Designing a minibinder against 3-dehydroquinate dehydratase

The target is 3-dehydroquinate dehydratase, an enzyme of the shikimate pathway. The site spans loops, short stretches of helix and the edge of a strand.

Target sequence: MTQVIYVLNGPNLNLLGLREPDIYGHDTLDDIAGRLEDRAQELGLEIDMRQSNHEGHLVDWLHEAQAEGARAVLLNAGAFTHTSVALHDAIKAIRIPVIEVHLSNPHRREEFRHKSYVGMAALGTIAGFGANSYLLALEAVAQL

Starting binder, 91 residues and mostly helical: SKLVEETRELFNKAFSKEIRERLEKLENPEPFREVYLDFLDGYLTVSILEKHEKYFKEVLTEEEFKIFQEFAEKFKEHQELMEKNGYSNSF

The two are predicted to dock like this:
Amino acid sequence: MTQVIYVLNGPNLNLLGLREPDIYGHDTLDDIAGRLEDRAQELGLEIDMRQSNHEGHLVDWLHEAQAEGARAVLLNAGAFTHTSVALHDAIKAIRIPVIEVHLSNPHRREEFRHKSYVGMAALGTIAGFGANSYLLALEAVAQL
Amino acid sequence: SKLVEETRELFNKAFSKEIRERLEKLENPEPFREVYLDFLDGYLTVSILEKHEKYFKEVLTEEEFKIFQEFAEKFKEHQELMEKNGYSNSF
């Protein structure tokens, strides 16, 4: 059976998609999913990509990923990155690796963005490379 | 959805590359940077847009500001729909 990578996206990320590209935001989540699927196929992996504005969905999907035997989770929790103890605790409760993903670099943002509850629990963080943050994270979990 | 596509389209018009390059060169580009990067990171709220409305009225042309206001209204509509309906997406 082909192993699945869950790619979970938090609030408002469904709105992504610039027509005039820069490093951070030219891809929609559909575009990113397509790029991930293409690369995952080369790696013998499958992608299950989702987005929700609800914290509880993201928590439930982390547990689902483990229950379904997923290889790993790539998580861009959006604003919940900086606020969600629930996501932090869910990541610690499951046994599969979670990689934190961001399009921009939170350390270049406001001081309150520098703390990541997701990052405190995740196996690692890839941030600041736009859509490539997801692709780099996929490469990372493929090595595990 | 149509609401997602319209909201995205209005953001792209309000923050075209030409506008972004101009606003980045202002003496005070920070309200622009906050809104733009918050949108990209999934952090943007209606409150942040309201907080900076006067700034954008001052730094945008009348035509550009009208588009910004259309974006802000559509984003608010999106936020209200998501709050009420709990939408999630699969890709």

All structures here are computed, and each mutation's effect is inferred from how a model rates the predicted interface, not from measurement. Each variant is made from the baseline, the best design so far, and replaces it only by coming out ahead.

1. E9->K + N12->Y + R20->I. Binder E9 forms a salt bridge with target R19, binder N12 hydrogen-bonds to the backbone of target G17 and R19, and binder R20 only grazes that loop. The variant scores below the baseline. The model cannot place it reliably; tyrosine may be too bulky so near the loop.

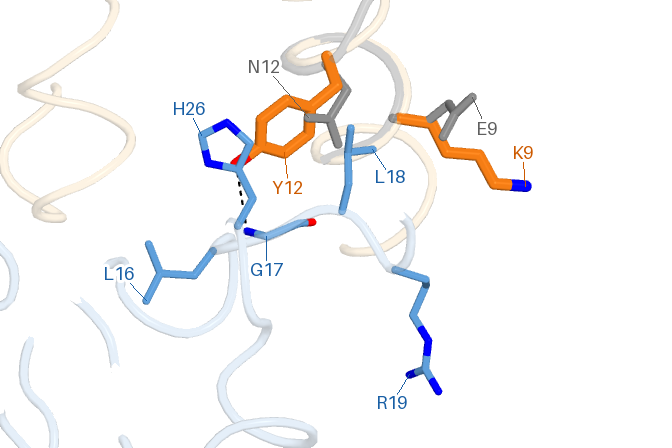
N12->Y and E9->K near target G17, L18 and R19, with old side chains gray, new ones orange and target residues blue. Here and below, any dashes link polar atoms that lie close in one sampled model; only those that persist from model to model count as bonds in the text.

2. L37->V + L40->F + D41->S. On binder helix 3, L37 rests against target R109, L40 against target L18, and D41 bonds with target S104 and R109. This combination comes out far behind in the prediction. Its position is uncertain, but losing the aspartate's salt bridge and reshaping the leucine contact are plausible costs.

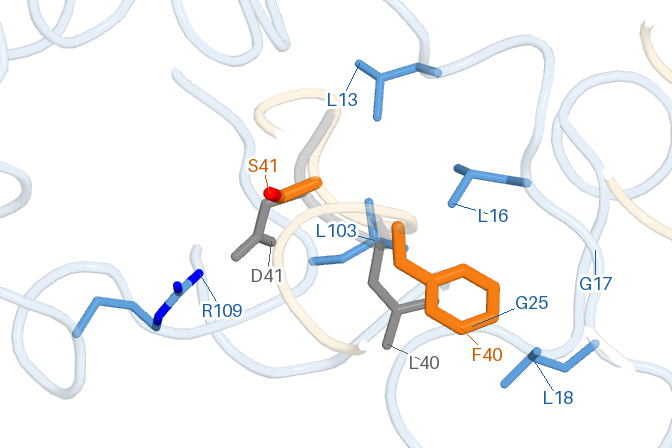
L40->F and D41->S, overlaid on the baseline pose, near target L18 and R109.

3. R8->T + N12->E + E34->Y + H78->F. Binder R8 hydrogen-bonds to the backbone of target N14, L15 and L16, and binder N12 holds the same loop further along. Binder E34 sits near the like-charged target E110, and H78 bonds to target N14. The variant scores far below the baseline, with no dependable placement. Threonine probably cannot reach the backbone that arginine holds.

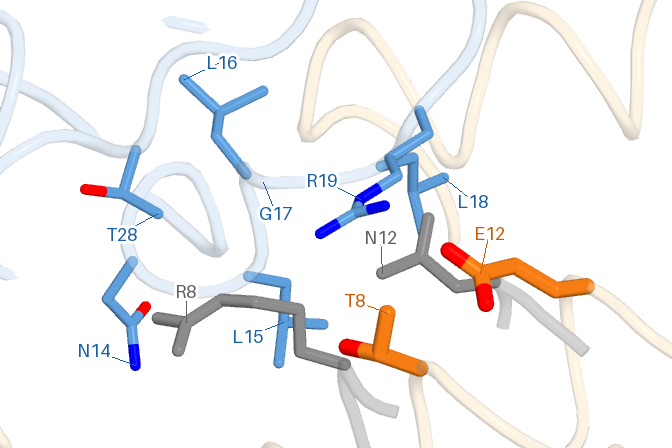
R8->T and N12->E beside target N14 through R19.

4. L37->E + H78->Y + Y87->H. Binder L37 leans on target R109, H78 meets target N14 and L15, and Y87 skims target S52 to H54. The variant comes out ahead and becomes the baseline. Binder E37 keeps the packing and adds a salt bridge to R109, while Y78 hydrogen-bonds to target N12, N14 and N53 and still covers L15. Binder H87 stays peripheral. The charge pairing, tyrosine's longer reach or both likely account for the gain.

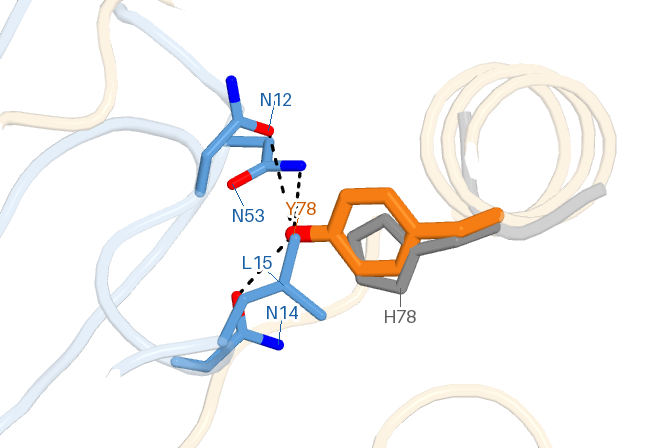
H78->Y among target N12, N14, L15 and N53.

5. E9->K + Q79->K + F91->M. Binder E9 pairs with target R19, and Q79 brushes target N12 and N53. The binder's terminal F91 nestles among target L29, D30, M49, R50 and Q51. The mutations are predicted to destabilize the complex greatly. No clear pose emerges; flexible methionine may fill that hollow less well than a flat ring.

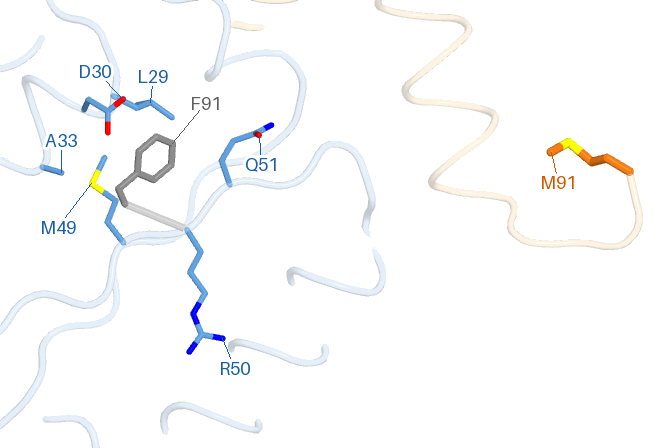
F91->M, overlaid on the baseline pose, near target L29, D30 and M49.

6. N12->H + D41->N + Y78->R. Binder N12 holds target G17 to R19, D41 bonds with target S104 and R109, and Y78 links target N12, N14 and N53. The result falls far behind the baseline and cannot be placed with confidence. Asparagine lacks the charge for a salt bridge, and arginine presumably fits poorly in the tyrosine's space.

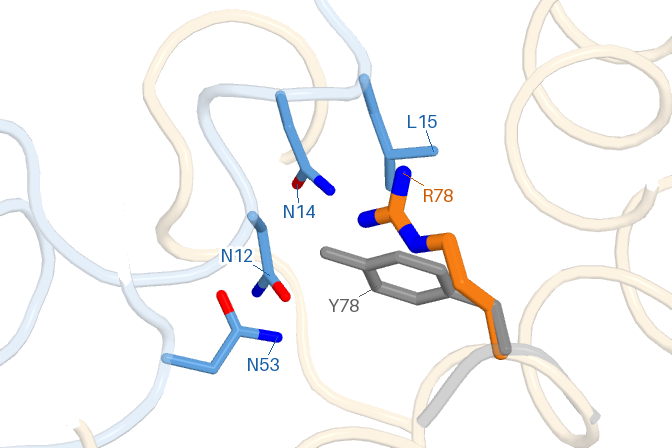
Y78->R, overlaid on the baseline pose, near target N12, N14 and N53.

7. N12->D + N89->S + F91->N. Binder N12 bonds to the target loop's backbone, while binder N89 and F91 pair backbone to backbone with target Q51 and M49. This variant scores far below the baseline. Binder D12 keeps only packing, S89 scarcely reaches Q51, and N91 has no lasting contact. Release of the binder's tail from the target strand is the likeliest cause.

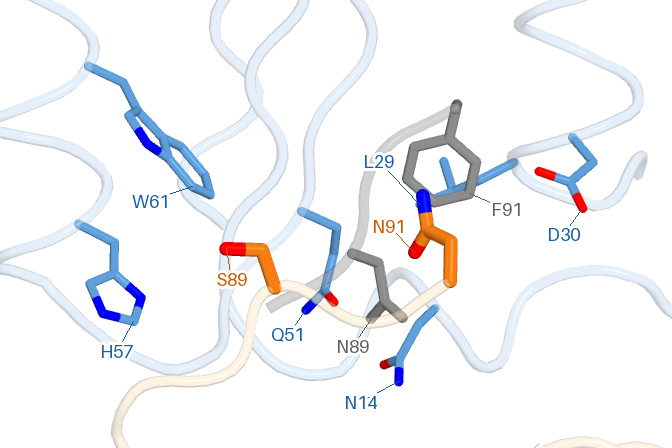
F91->N and N89->S near target L29, D30 and Q51, with the old binder overlaid on the new pose.

8. L40->Q + Y43->E + H87->Y. Binder L40 lies against target L18 and Y24. Binder Y43 sits among target G78, A79, H82 and R113, hydrogen-bonding to H82, and binder H87 is at the rim. The variant comes out behind. Binder E43 keeps the H82 bond and pairs with R113 but packs less, Q40 loses the leucine's contacts, and Y87 remains marginal. A new salt bridge apparently does not repay the lost packing.

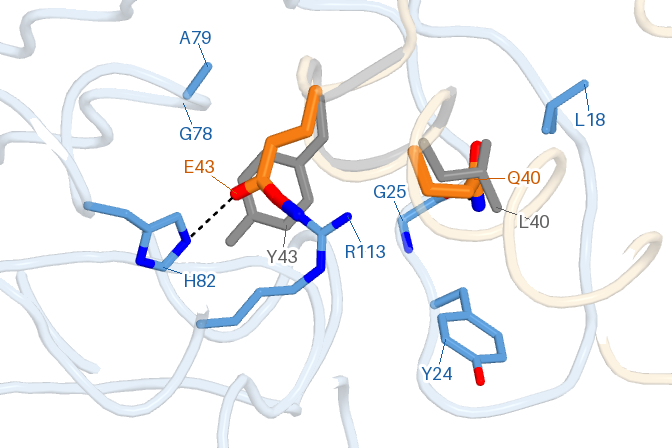
Y43->E and L40->Q near target L18, Y24, H82 and R113.

9. R8->Y + D41->Y + N89->L. Binder R8 grips the backbone of target N14 to L16, D41 engages target S104 and R109, and N89 bonds to target Q51. The prediction puts this variant far behind. Its pose is unresolved, plausibly because bulky, less polar side chains cannot reproduce those hydrogen bonds.

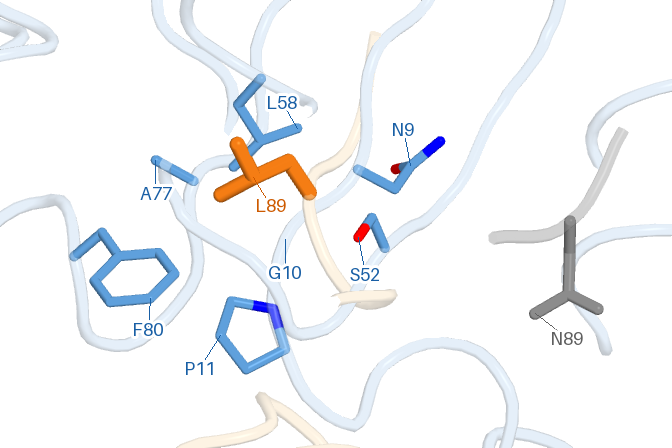
N89->L, overlaid on the baseline pose, with target P11, S52 and L58.

10. D38->Y + L44->H + F91->Y. Binder D38 pairs with target R109, the L44 backbone bonds to target N12, and F91 fills the hollow by target L29 and M49. Together the mutations are predicted to destabilize the complex strongly. Binder Y38 trades the salt bridge for contacts with target E110 and R113, and H44 loses the backbone bond. Binder Y91 keeps its strand pairing but leaves target R50 and Q51. These losses may add up.

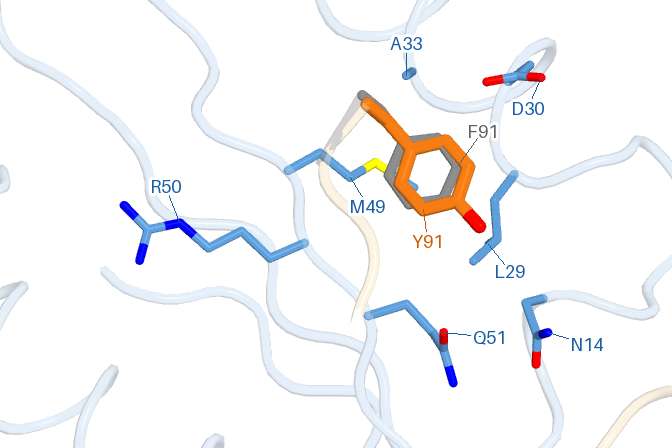
F91->Y beside target L29, D30 and M49 to Q51.

11. N12->A + P29->A + S90->Y. Binder N12 hydrogen-bonds to target G17 and R19, P29 is off the interface, and S90 only grazes target M49 and R50. The variant scores above the baseline and replaces it. Binder Y90 now lies against target R50 and W61, a likely source of the gain, while A29 stays out of contact. Binder A12 gives up the loop hydrogen bonds, which suggests they are dispensable.

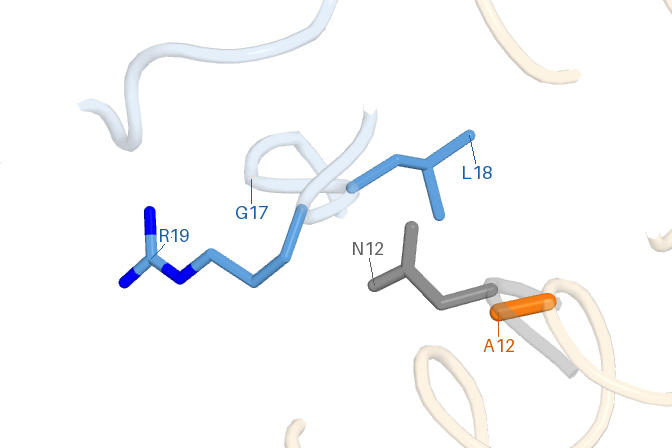
N12->A beside target G17, L18 and R19.

12. Y43->D + F75->V + E83->Q. Binder Y43 occupies the patch around target H82, F75 covers target L15, and E83 just reaches target H54. This set lands far below the baseline. Binder D43 forms salt bridges with target R109 and R113 but leaves G78 and H82, and neither V75 nor Q83 keeps steady contact. Packing on target L18 also thins. Again, charge seems a poor substitute for aromatic surface.

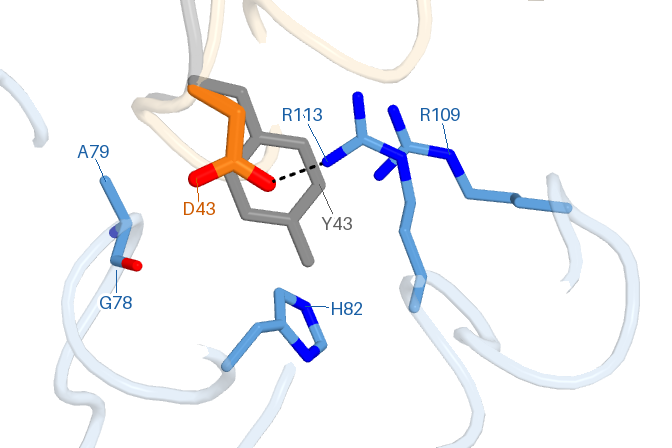
Y43->D among target A79, H82, R109 and R113.

13. R8->I + F39->N + E83->D. Binder R8 bonds to the backbone of target N14 to L16, F39 touches target L15 and L18, and E83 is peripheral. The variant comes out far behind, without a trustworthy pose. Isoleucine's side chain cannot donate hydrogen bonds, and asparagine suits leucines poorly, so the hold on this loop probably suffers.

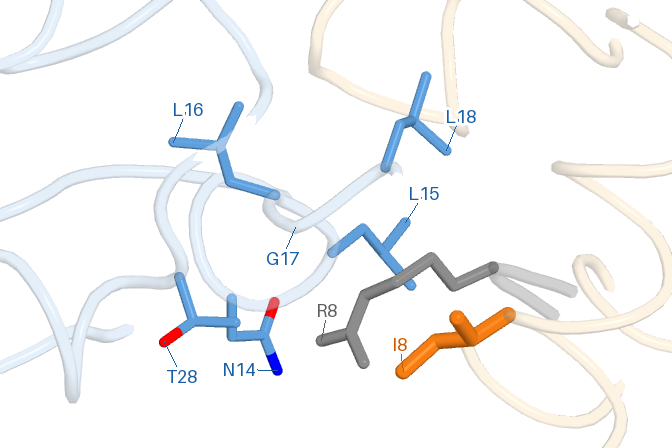
R8->I, overlaid on the baseline pose, beside target N14 to L18.

14. K54->E + E58->D + A72->V + L81->E. These residues, on binder helices 4 and 5, make no steady contact with the target. The mutations are predicted to stabilize the complex and are carried forward. The new side chains also stay off the interface. Elsewhere, binder R20 gains a salt bridge to target D22, as does D38 to target R113, while binder G42 loses a backbone bond to target N12. Direct contacts do not explain the gain; a subtle shift in the helices might.

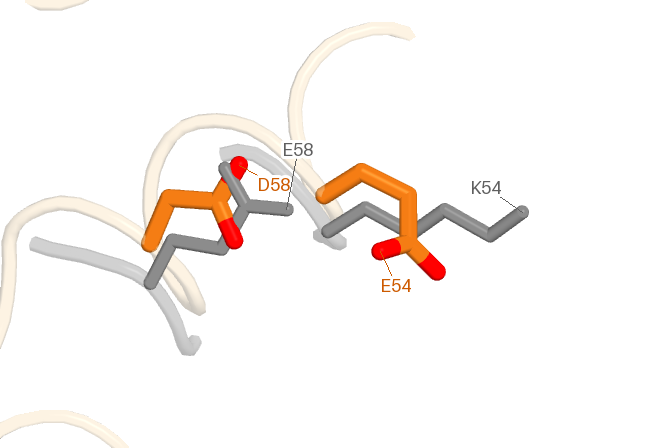
K54->E and E58->D, with no target residue close enough to draw.

15. F11->V + Y36->W + E37->R + D38->S. Binder F11 and Y36 press on target L18, while binder E37 and D38 pair with target R109, and D38 also with target R113. The variant scores far below the baseline. Its placement is unreliable, but removing these acids and facing arginine toward arginine probably turns attraction into repulsion.

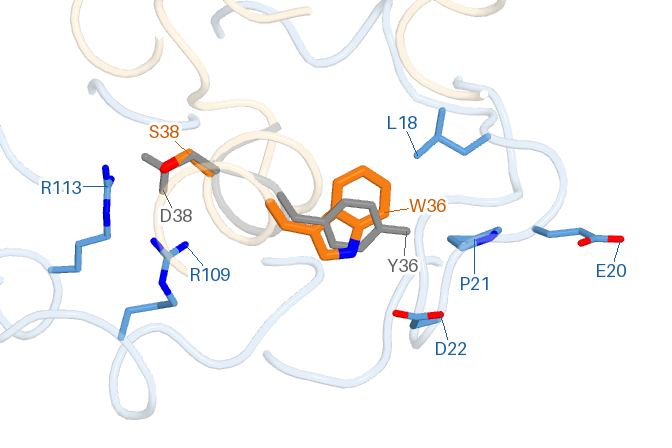
Y36->W and D38->S, overlaid on the baseline pose, near target L18, R109 and R113.

16. E37->A + D41->E + Y43->E + Y90->S. Binder E37 and D41 pair with target R109, and D41 also bonds to target Y24 and S104. Binder Y43 sits by target H82, and Y90 on target R50 and W61. A large destabilization is predicted, and no pose is convincing. Losing the aromatic rings and disturbing the acids around R109 could each contribute.

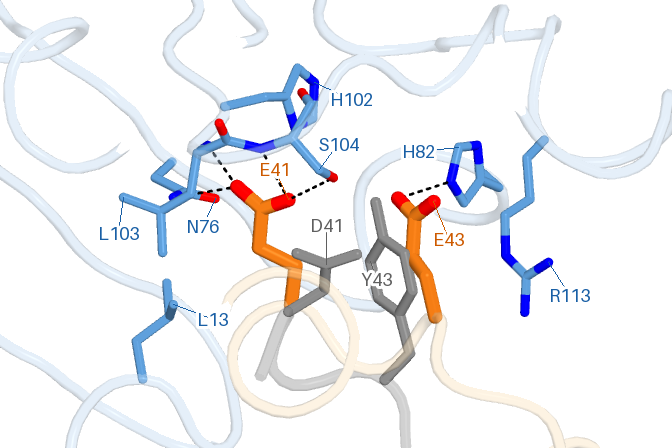
D41->E and Y43->E near target H82, S104 and R113.

17. R20->Y + E83->H + H87->T. Binder R20 bonds to the backbone of target E20 and pairs with target D22, while binder E83 and H87 skim target H54. The variant comes out behind. Binder Y20 merely rests on target P21, and H83 and T87 remain marginal. Losing arginine's polar contacts is a likely cost, though binder D38 also leaves target R113 and Y90 leaves target W61.

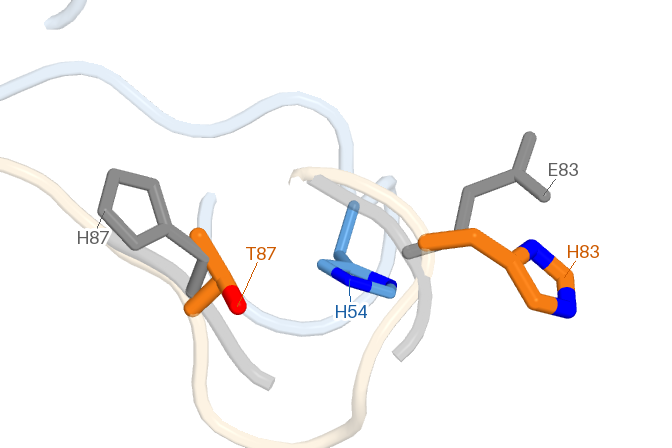
H87->T and E83->H beside target H54.

18. Y36->F + E37->L + L40->E + Y90->N. Binder Y36 and L40 touch target L18, with L40 also on target Y24. Binder E37 pairs with target R109, and Y90 covers target R50 and W61. The prediction places the variant far below the baseline. Binder F36 keeps its packing, but L37 loses the salt bridge, and E40 and N90 hardly engage. The cost is probably shared among these losses.

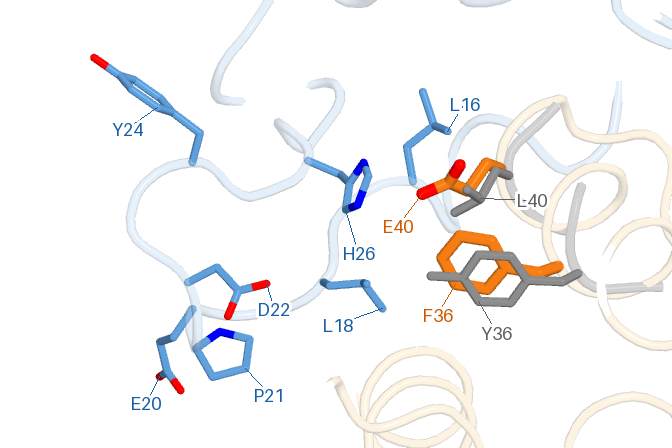
L40->E and Y36->F near target L16, L18 and Y24.

The best design is variant 14, which scores far above the start. It carries N12->A + P29->A + L37->E + K54->E + E58->D + A72->V + H78->Y + L81->E + Y87->H + S90->Y.

Final sequence: SKLVEETRELFAKAFSKEIRERLEKLENAEPFREVYEDFLDGYLTVSILEKHEEYFKDVLTEEEFKIFQEFVEKFKEYQEEMEKNGHSNYF

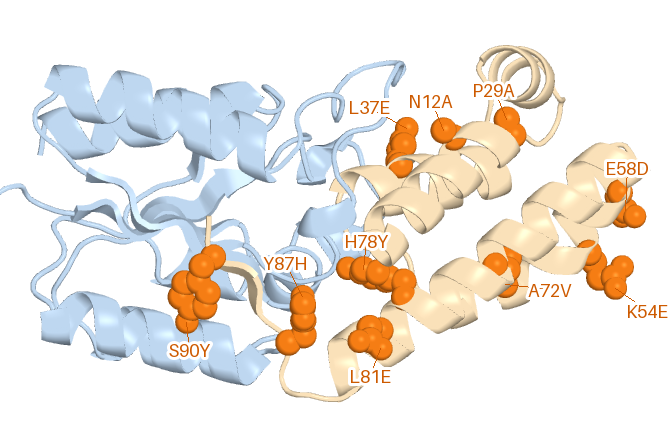
The final complex, with the target pale blue, the binder pale orange and side chains that differ from the start as orange spheres.

Every variant combines mutations, so preferences at single positions are inferences. Around target L15 and L18, the predictions favor a hydrophobic surface made of binder F11, Y36, F39, L40 and F75. Binder R8 holds the neighboring target backbone, Y78 reaches target N12, N14 and N53, and R20 pairs with target D22. A small alanine suffices at binder position 12.

Opposite target R109 and R113, the predictions favor acids at binder positions 37, 38 and 41, but tyrosine at 43. Along the target strand they favor binder N89 for hydrogen bonding, followed by the rings of Y90 and F91. They disfavor variants that replace binder R8 or F91, strip the acidic cluster, make positions 39 or 40 polar, or exchange Y43 for an acid, even when a new salt bridge forms.